# A helical minibinder against an NADPH-dependent oxidoreductase

A tryptophan stood out at one end of the site on this target, an NADPH-dependent oxidoreductase from Eubacteriales. From there a largely nonpolar helical face ran past a cysteine, a leucine and a phenylalanine toward a polar rim of lysine and histidine.

Target sequence: MNITVIYASGRKIRSSTYQIAQMLIKELLEDGTCFSFFLPDDMPHICTGCRACILGKEQACGGAAAMAPILKAIEQSGLILFCAPTYVYHVPGQMKSLLDHLAYRWMVHRPDLSFMKKQAVIINTAAGGGMRSTVRDIKDSTENLGFARTHCISQSVWDYTWNDLPESFRKSIQRKVTRTARNVRHCARHLTPSPKVWCEFTLYRFLHKHKKMSTVDDAYWQEHGYNTGWPWKNKKAL

Starting binder, 77 residues: QLDDDEDLDEDYRKMKRFFRNFLSIVEEMLRYYEKQLKNGDGNPNTPEIIKDLKKMYKKVQKEFKKQEAKYKRKKRR

Folding the sequences together gives this model.
């Protein structure tokens, strides 16, 4: 399957999240293409809060040009990896900035619900605490974007660099990678949204059908047929 | 093995809390619109809104029961 990988570490290929991502990609890519993006370099724009994208004018965003190839890669992929070390108990600013630029794609606004035929994996490392909150920062976005399933690989690596990791840590990481790969393949055979994504979809479909959201967002849902269907049951190939 | 059982229980507890909170929100919306209809304050679409909320409540409740059954089967093996 095609895989898009988004890295939010200033250490790039030297980061533990990069190395864990390579282990998972090795198990899942097969004959697919891997699209890789390194933050902030591949998307350096910081959201200014202008709300143009929320109002239906996402092409006016200063980050739109940088976001376009990332969104295209995601559209072509069945699996998206979000690789983020914990920075100060939370997601790194460069990852958060990417997620901010996806706000208009939340189900409350104008989602691409072909994402319900896609899965996400969050790959997170930390020196100590903050893994739960970091994963939550990203998972709130993946679920509201409509990814059918979000999996997580979290590992405390203390002060070790990747090359200095004890063998027991490496074995633990390998077990998590192998389990996650198995779960991704299992879900892919009959992919359906998680209960939470399913419930949130039903709520937003109700709200948009009854024109309880913005005019531009409600019109979008009607135009795309989201008010009467189940997007993950669409036979259109991705 | 024991870690898998504890993870299963924690995942189920979080999912149960989510469903209960979600159903509570739908119930609150139902009370709001049913009161509007009773008081004559609703618009012409209020009956359809109530119908759709009841349908959503039933579907979510059915999904919650399905997840409970799934959990019980996994606990038994």
């Amino acid at each position: 399957m095609n895989i898009t990988v988004i890295y939010a570490s200033g250490r790039k290929i030297r980061s533990s999240t990069y190395q864990i991502a390579q282990m998972l990609i090795k198990e899942l890519l097969e004959d697919g293409t891997c699209f890789s993006f390194f933050l902030p370099d591949d998307m350096p724009h910081i959201c200014t809060g202008c709300r143009a994208c929320i109002l239906g004018k996402e092409q006016a965003c200063g980050g739109a040009a940088a976001m376009a190839p990332i969104l295209k890669a995601i559209e072509q992929s069945g699996l998206i990896l979000f690789c983020a070390p914990t920075y100060v108990y939370h997601v790194p600013g460069q990852m958060k900035s990417l997620l901010d630029h996806l706000a208009y794609r939340w189900m409350v606004h104008r989602p691409d619900l072909s994402f319900m035929k896609k899965q996400a994996v969050i790959i997170n490392t930390a020196a100590g605490g903050g893994m739960r909150s970091t994963v939550r920062d990203i998972k709130d976005s993946t679920e509201n974007l409509g990814f059918a399933r979000t999996h997580c690989i979290s590992q405390s690596v203390w002060d070790y660099t990747w090359n200095d990791l004890p063998e027991s840590f490496r074995k633990s990481i390998q077990r998590k990678v192998t389990r996650t790969a198995r779960n991704v393949r299992h879900c892919a055979r009959h992919l359906t949204p998680s209960p939470k994504v399913w419930c949130e979809f039903t709520l937003y479909r109700f709200l948009h059908k009854h024109k309880k959201m913005s005019t531009v967002d409600d019109a979008y849902w009607q135009e795309h047929g989201y008010n009467t269907g189940w997007p993950w049951k669409n036979k259109k190939a991705l | 093995q024991l870690d898998d059982d504890e993870d299963l229980d924690e995942d189920y507890r979080k999912m149960k809390r989510f469903f209960r909170n979600f159903l509570s929100i739908v119930e609150e919306m139902l009370r709001y619109y049913e009161k509007q209809l009773k008081n004559g304050d609703g618009n012409p679409n209020t009956p359809e809104i109530i119908k759709d909320l009841k349908k959503m409540y039933k579907k979510v409740q059915k999904e919650f029961k399905k997840q409970e059954a799934k959990y019980k089967r996994k606990k038994r093996r």

All structures and outcomes here came from computation, and no affinity was measured. Each design was compared with its parent, the best design up to that point.

## The central face and the polar rim

The first design carried F22L in helix 1 of the binder, where Phe22 had rested against the target's Cys199 and Leu203. The change was favored by the calculation. Leu22 kept both partners, while the binder's Met15, Phe19 and Ile25 gained contacts with Pro195, Trp198 and Leu203, respectively. Binder Phe18 lost Cys199, and Glu48 lost its salt bridge to target Lys209. The smaller side chain may have let helix 1 settle more closely, and this design became the parent.

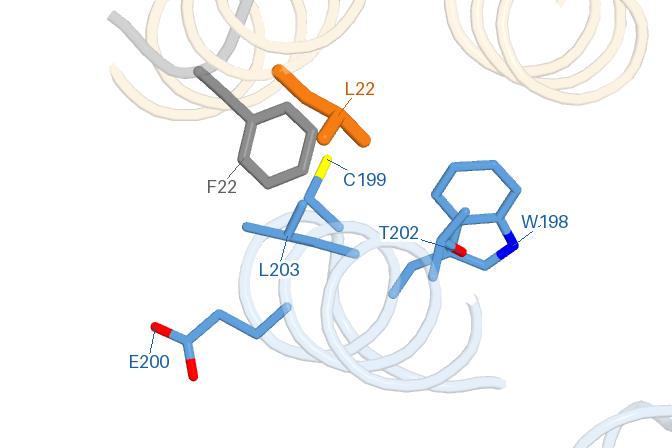
F22L, with the old side chain in gray, the new one in orange, and target residues including Cys199 and Leu203 in blue. Dashes in these pictures mark polar contacts in a single prediction; only those that persist from model to model count as bonds in the text.

D52Y and V60M came together in helix 2. Binder Asp52 had lain against Phe206 and His210, with a salt bridge to Lys209 and a hydrogen bond to His210, while Val60 touched the target's Trp198. The modelled interaction became far weaker. The binder could not be placed reliably, so there were no new contacts to read. Losing the carboxylate and crowding Trp198 were both plausible causes.

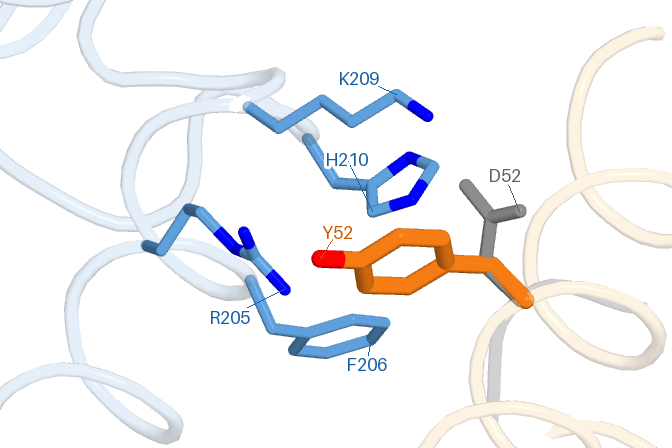
D52Y laid onto the parent's pose, beside target Phe206, Lys209 and His210.

Another design paired Y33L with D52E, altering the same aspartate and the binder tyrosine that hydrogen-bonded to target Lys212. By the model, it was much less likely to bind, and no dependable pose emerged. Leucine could not supply the tyrosine's hydrogen bond, and glutamate kept the charge but carried it farther out. Either might have upset the fit at the rim.

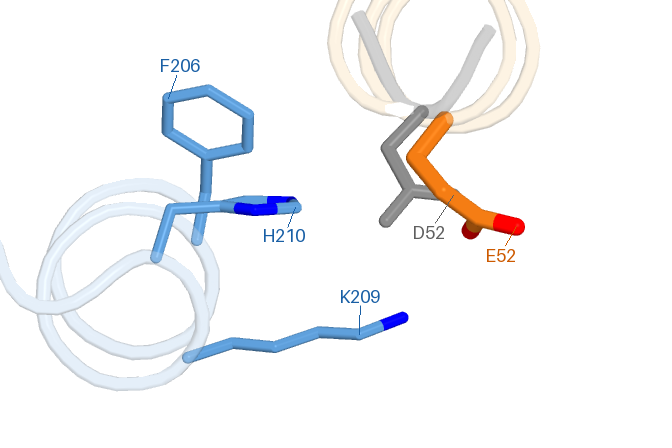
D52E superimposed on the parent's pose, with target Phe206, Lys209 and His210.

## Around Pro195 and Trp198

M15G and E63T replaced the binder's Met15, which touched Pro195, and Glu63, which lay against Trp198. The calculation strongly disfavored the pair. Gly15 only grazed the proline, Thr63 still met the tryptophan, and binder Ile25 lost Leu203. Glycine and threonine both suit helices less well than the residues they replaced, so their combined cost may have been too much for this parent.

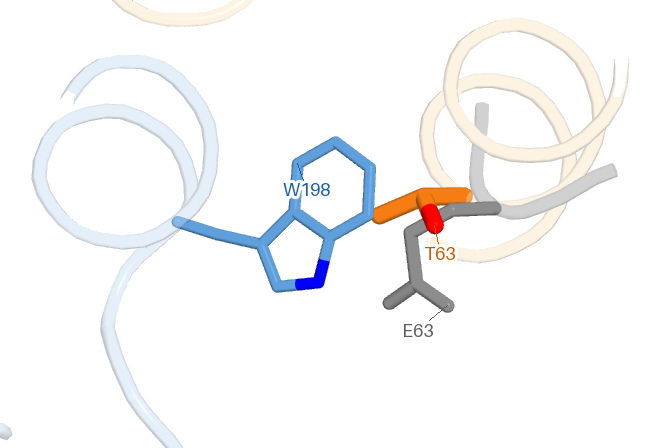
E63T next to the target's Trp198.

Next came F19R with E48H. Binder Phe19 had covered Pro195, Trp198 and Cys199, and Glu48 had leaned on target His210. Together the changes were predicted to impair binding severely, leaving the binder's position uncertain. Putting a charged arginine on a nonpolar patch seemed the likelier problem, though this design did not separate the two.

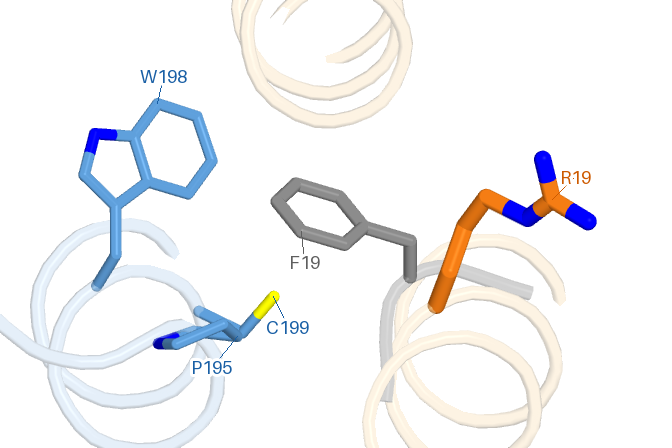
F19R overlaid on the parent's pose, near target Pro195, Trp198 and Cys199.

F19Y alone added a hydroxyl to the binder ring that sat on Pro195, Trp198 and Cys199. The modelled interaction weakened sharply, and no trustworthy arrangement of the complex was found. A hydroxyl can be costly to bury, but there were no contacts to support that explanation, and the result spoke only for this parent.

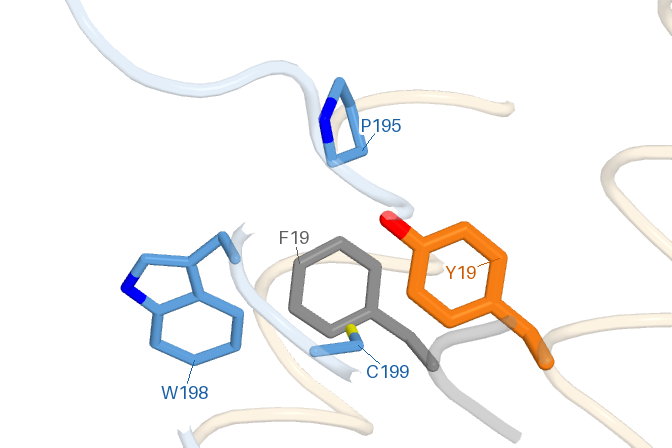
F19Y with the target's Pro195, Trp198 and Cys199.

F18N and K59E changed both helices. Binder Phe18 had touched Pro195 and Lys196, while Lys59 lay against the target's Trp198 and Trp230, close to the like charge of its Lys233. This design was more likely to bind, by the model. Asn18 retained only Lys196, and Glu59 only Trp230. Reversing the charge may have relieved repulsion from a lysine-rich surface, and asparagine may have suited the edge of the site, but neither change could be credited alone. Both were carried forward, with F22L, in the new parent.

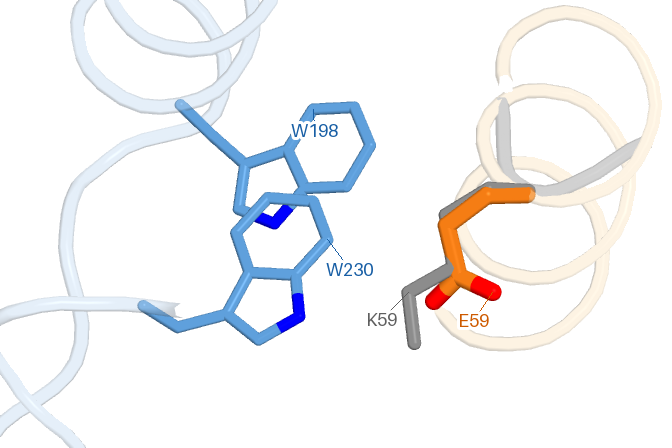
K59E beside target Trp198 and Trp230.

On that background, M15Y and E63I replaced the binder's methionine on Pro195 and its glutamate on Trp198. The pair was heavily disfavored by the calculation. Tyr15 and Ile63 kept those same partners, and binder Asn18 gained Pro195, so the contacts did not explain the loss.

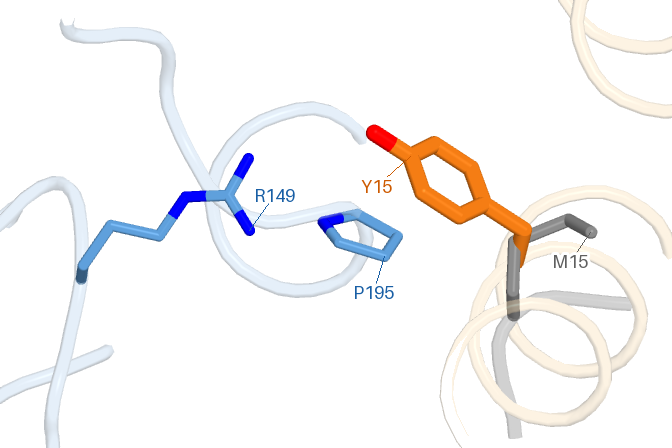
M15Y near the target's Arg149 and Pro195.

E63T was then made by itself, at the binder glutamate that rested on Trp198. Predicted binding was essentially unchanged, and the parent was kept. Thr63 still reached the tryptophan, suggesting that this contact did not need a negative charge.

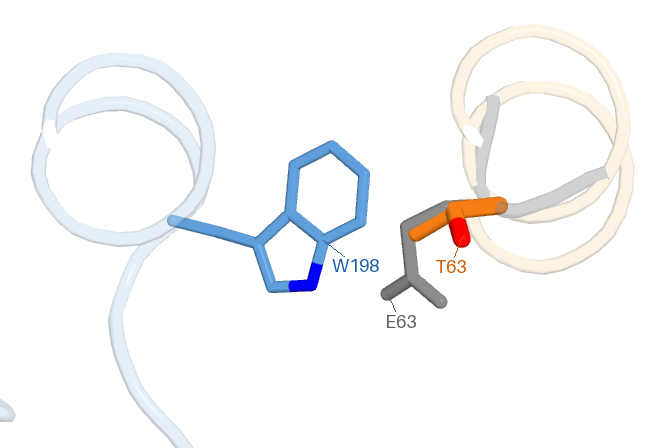
E63T and the target's Trp198.

The following design combined E63T with I50V. Binder Ile50 had no consistent contact with the target, whereas Glu63 lay on Trp198. The calculation neither favored nor disfavored the pair, and it was not retained. Val50 likewise made no steady contact, Thr63 stayed on Trp198, and binder Glu59 also reached that ring. Trimming a side chain outside the interface apparently cost little.

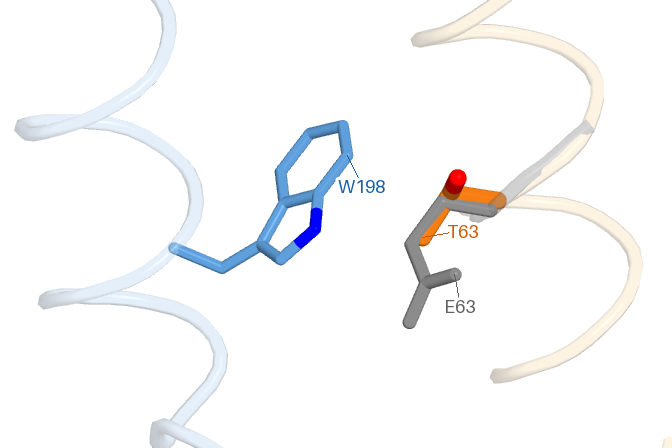
E63T, from the design also carrying I50V, beside target Trp198.

## Along the helix from Cys199 to Phe206

L22F was paired with E63Q. In the parent, binder Leu22 touched Cys199, Thr202 and Leu203, and Glu63 touched target Trp198. The changes were predicted to impair binding. Both new side chains kept those partners, but binder Ile25 lost Leu203, and Asn18 left the target's Lys196 for Pro195, hydrogen-bonding to its backbone. This fitted the idea that a ring at position 22 hindered the seating of helix 1, although E63Q may have contributed.

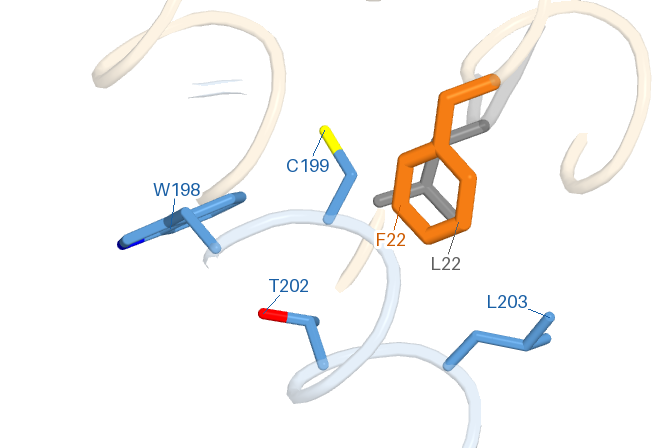
L22F among target Trp198, Cys199, Thr202 and Leu203.

L53W and V60M enlarged two binder side chains, Leu53 on Phe206 and Val60 on Trp198. By the model, binding became far less likely, and the complex had no well-defined pose. Overfilling a close-fitting surface was a reasonable guess. V60M had now appeared in two strongly disfavored designs, but never alone, so its share remained unknown.

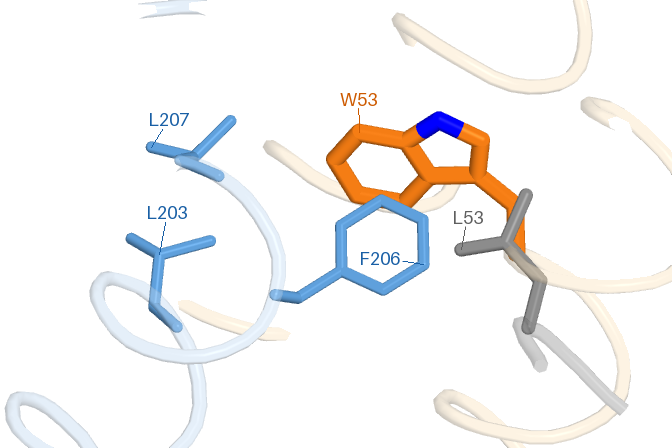
L53W placed on the parent's pose, with target Leu203, Phe206 and Leu207.

V60Y on its own put an aromatic ring in place of the binder valine that touched Trp198. The modelled interaction grew much weaker. Tyr60 lay against Trp198, Cys199 and Thr202, and hydrogen-bonded to Thr202 and the backbone of Cys199 and Leu203. The pose shifted, however. Helix 2 gained contacts, including a salt bridge from Glu48 to target Lys209, while Met15, Asn18 and Phe19 in helix 1 lost Pro195, Lys196 and Trp198, respectively. The tyrosine probably acted as a wedge, making its own contacts at the expense of the overall fit.

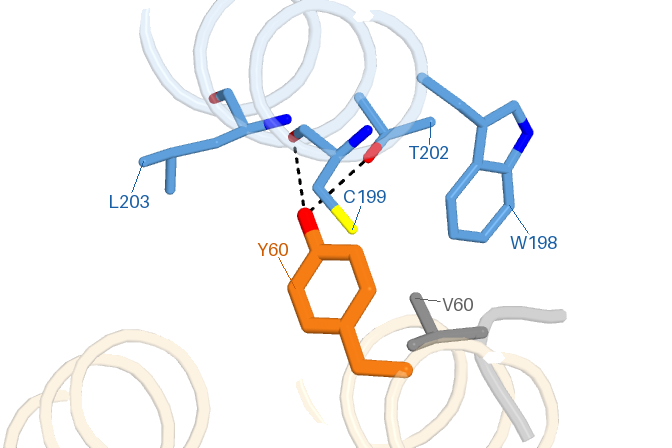
V60Y with target Trp198, Cys199, Thr202 and Leu203.

## The Pro195 patch and the edges of the site

F19Y was made again, now in the parent containing Asn18 and Glu59, where binder Phe19 still covered Pro195, Trp198 and Cys199. The modelled interaction stayed about the same, and phenylalanine was kept. Tyr19 held the same partners, and binder Asn18 gained Pro195. The same change had been strongly disfavored in the earlier parent, so tolerance of the hydroxyl seemed to depend on the rest of the binder.

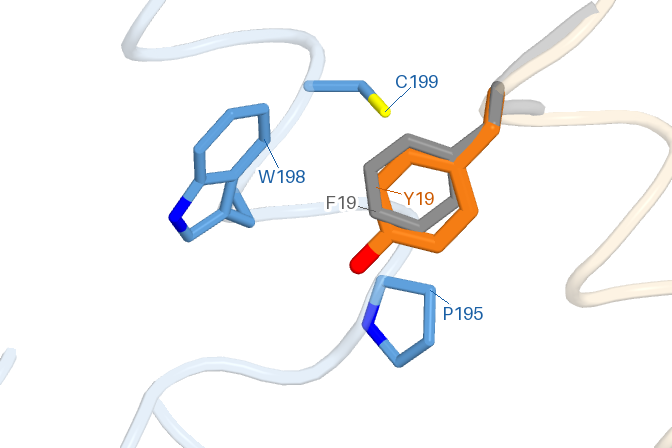
F19Y against target Pro195, Trp198 and Cys199.

N18Q and E48H altered opposite ends of the interface, where binder Asn18 met Lys196 and Glu48 met His210. The design was about as likely to bind as its parent, by the model, and was not carried forward. Gln18 and His48 preserved those contacts, though binder Leu22 lost Thr202. Both positions appeared to accept other polar residues. That pointed toward arginine as the trouble in the earlier F19R and E48H pair, albeit in a different parent.

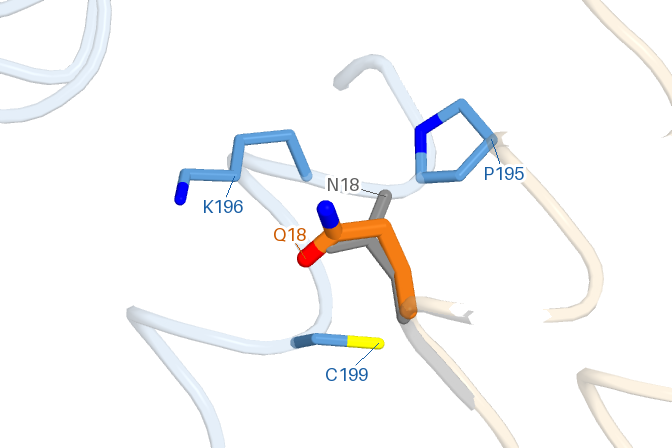
N18Q near target Pro195, Lys196 and Cys199.

M15G alone removed the binder side chain that lay on Pro195. The calculation was largely indifferent, and the parent stood. Gly15 scarcely reached the proline, while binder Leu22 lost Thr202 and Ile25 lost Leu203. M15G and E63T were thus each tolerated here, although strongly disfavored together in the earlier parent. Their costs may have compounded, or the newer parent may have been more forgiving.

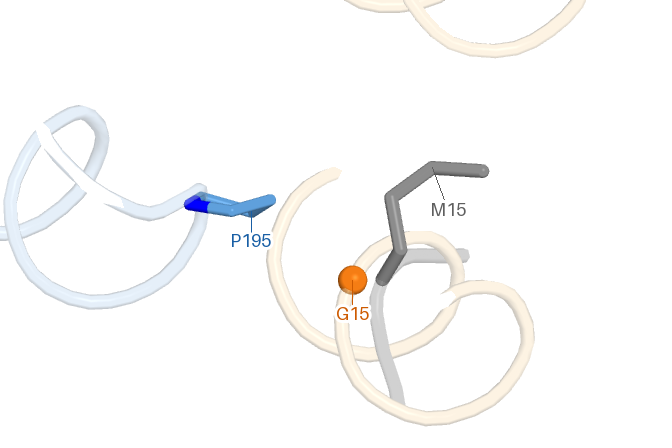
M15G beside the target's Pro195.

## The whole interface

The best design overall carried F18N, F22L and K59E. It was favored over the start by the calculation, and its interface was predicted with confidence.

Final sequence: QLDDDEDLDEDYRKMKRNFRNLLSIVEEMLRYYEKQLKNGDGNPNTPEIIKDLKKMYKEVQKEFKKQEAKYKRKKRR

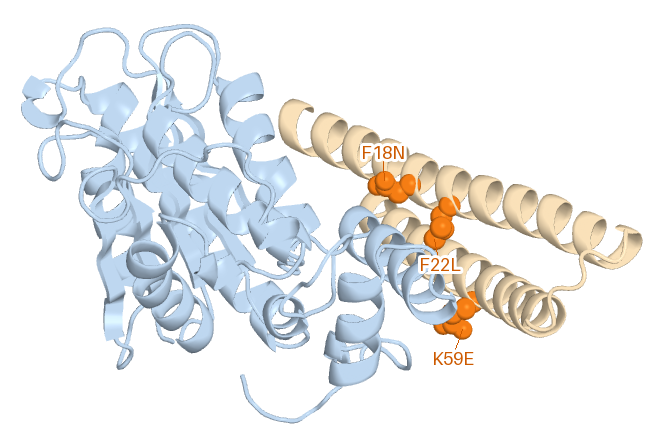
The final complex, with the target in pale blue, the binder in pale orange, and the side chains changed by F18N, F22L and K59E as orange spheres.

The predictions favored a binder that covered the target's helix with closely fitted nonpolar side chains. In helix 1, Phe19 lay over Pro195, Trp198 and Cys199, Leu22 and Ile25 met Leu203, and Met29 reached Phe206. In helix 2, Ile49, Leu53 and Met56 gathered around Phe206, and Val60 met Trp198. The preferred side chains were an uncharged aromatic at binder position 19, leucine over phenylalanine at 22, and something compact at 60.

Around that core, the calculation favored keeping binder Asp52 against Lys209 and His210 and Tyr33 against Lys212, and combining a polar residue at 18 with glutamate at 59, though all of this rested on paired changes. Binder positions 15, 48, 50 and 63 allowed some substitution without predicted gain. The things to avoid, by the model, were extra bulk at 60 and possibly 53, probably a charge at 19, and changing 15 and 63 together.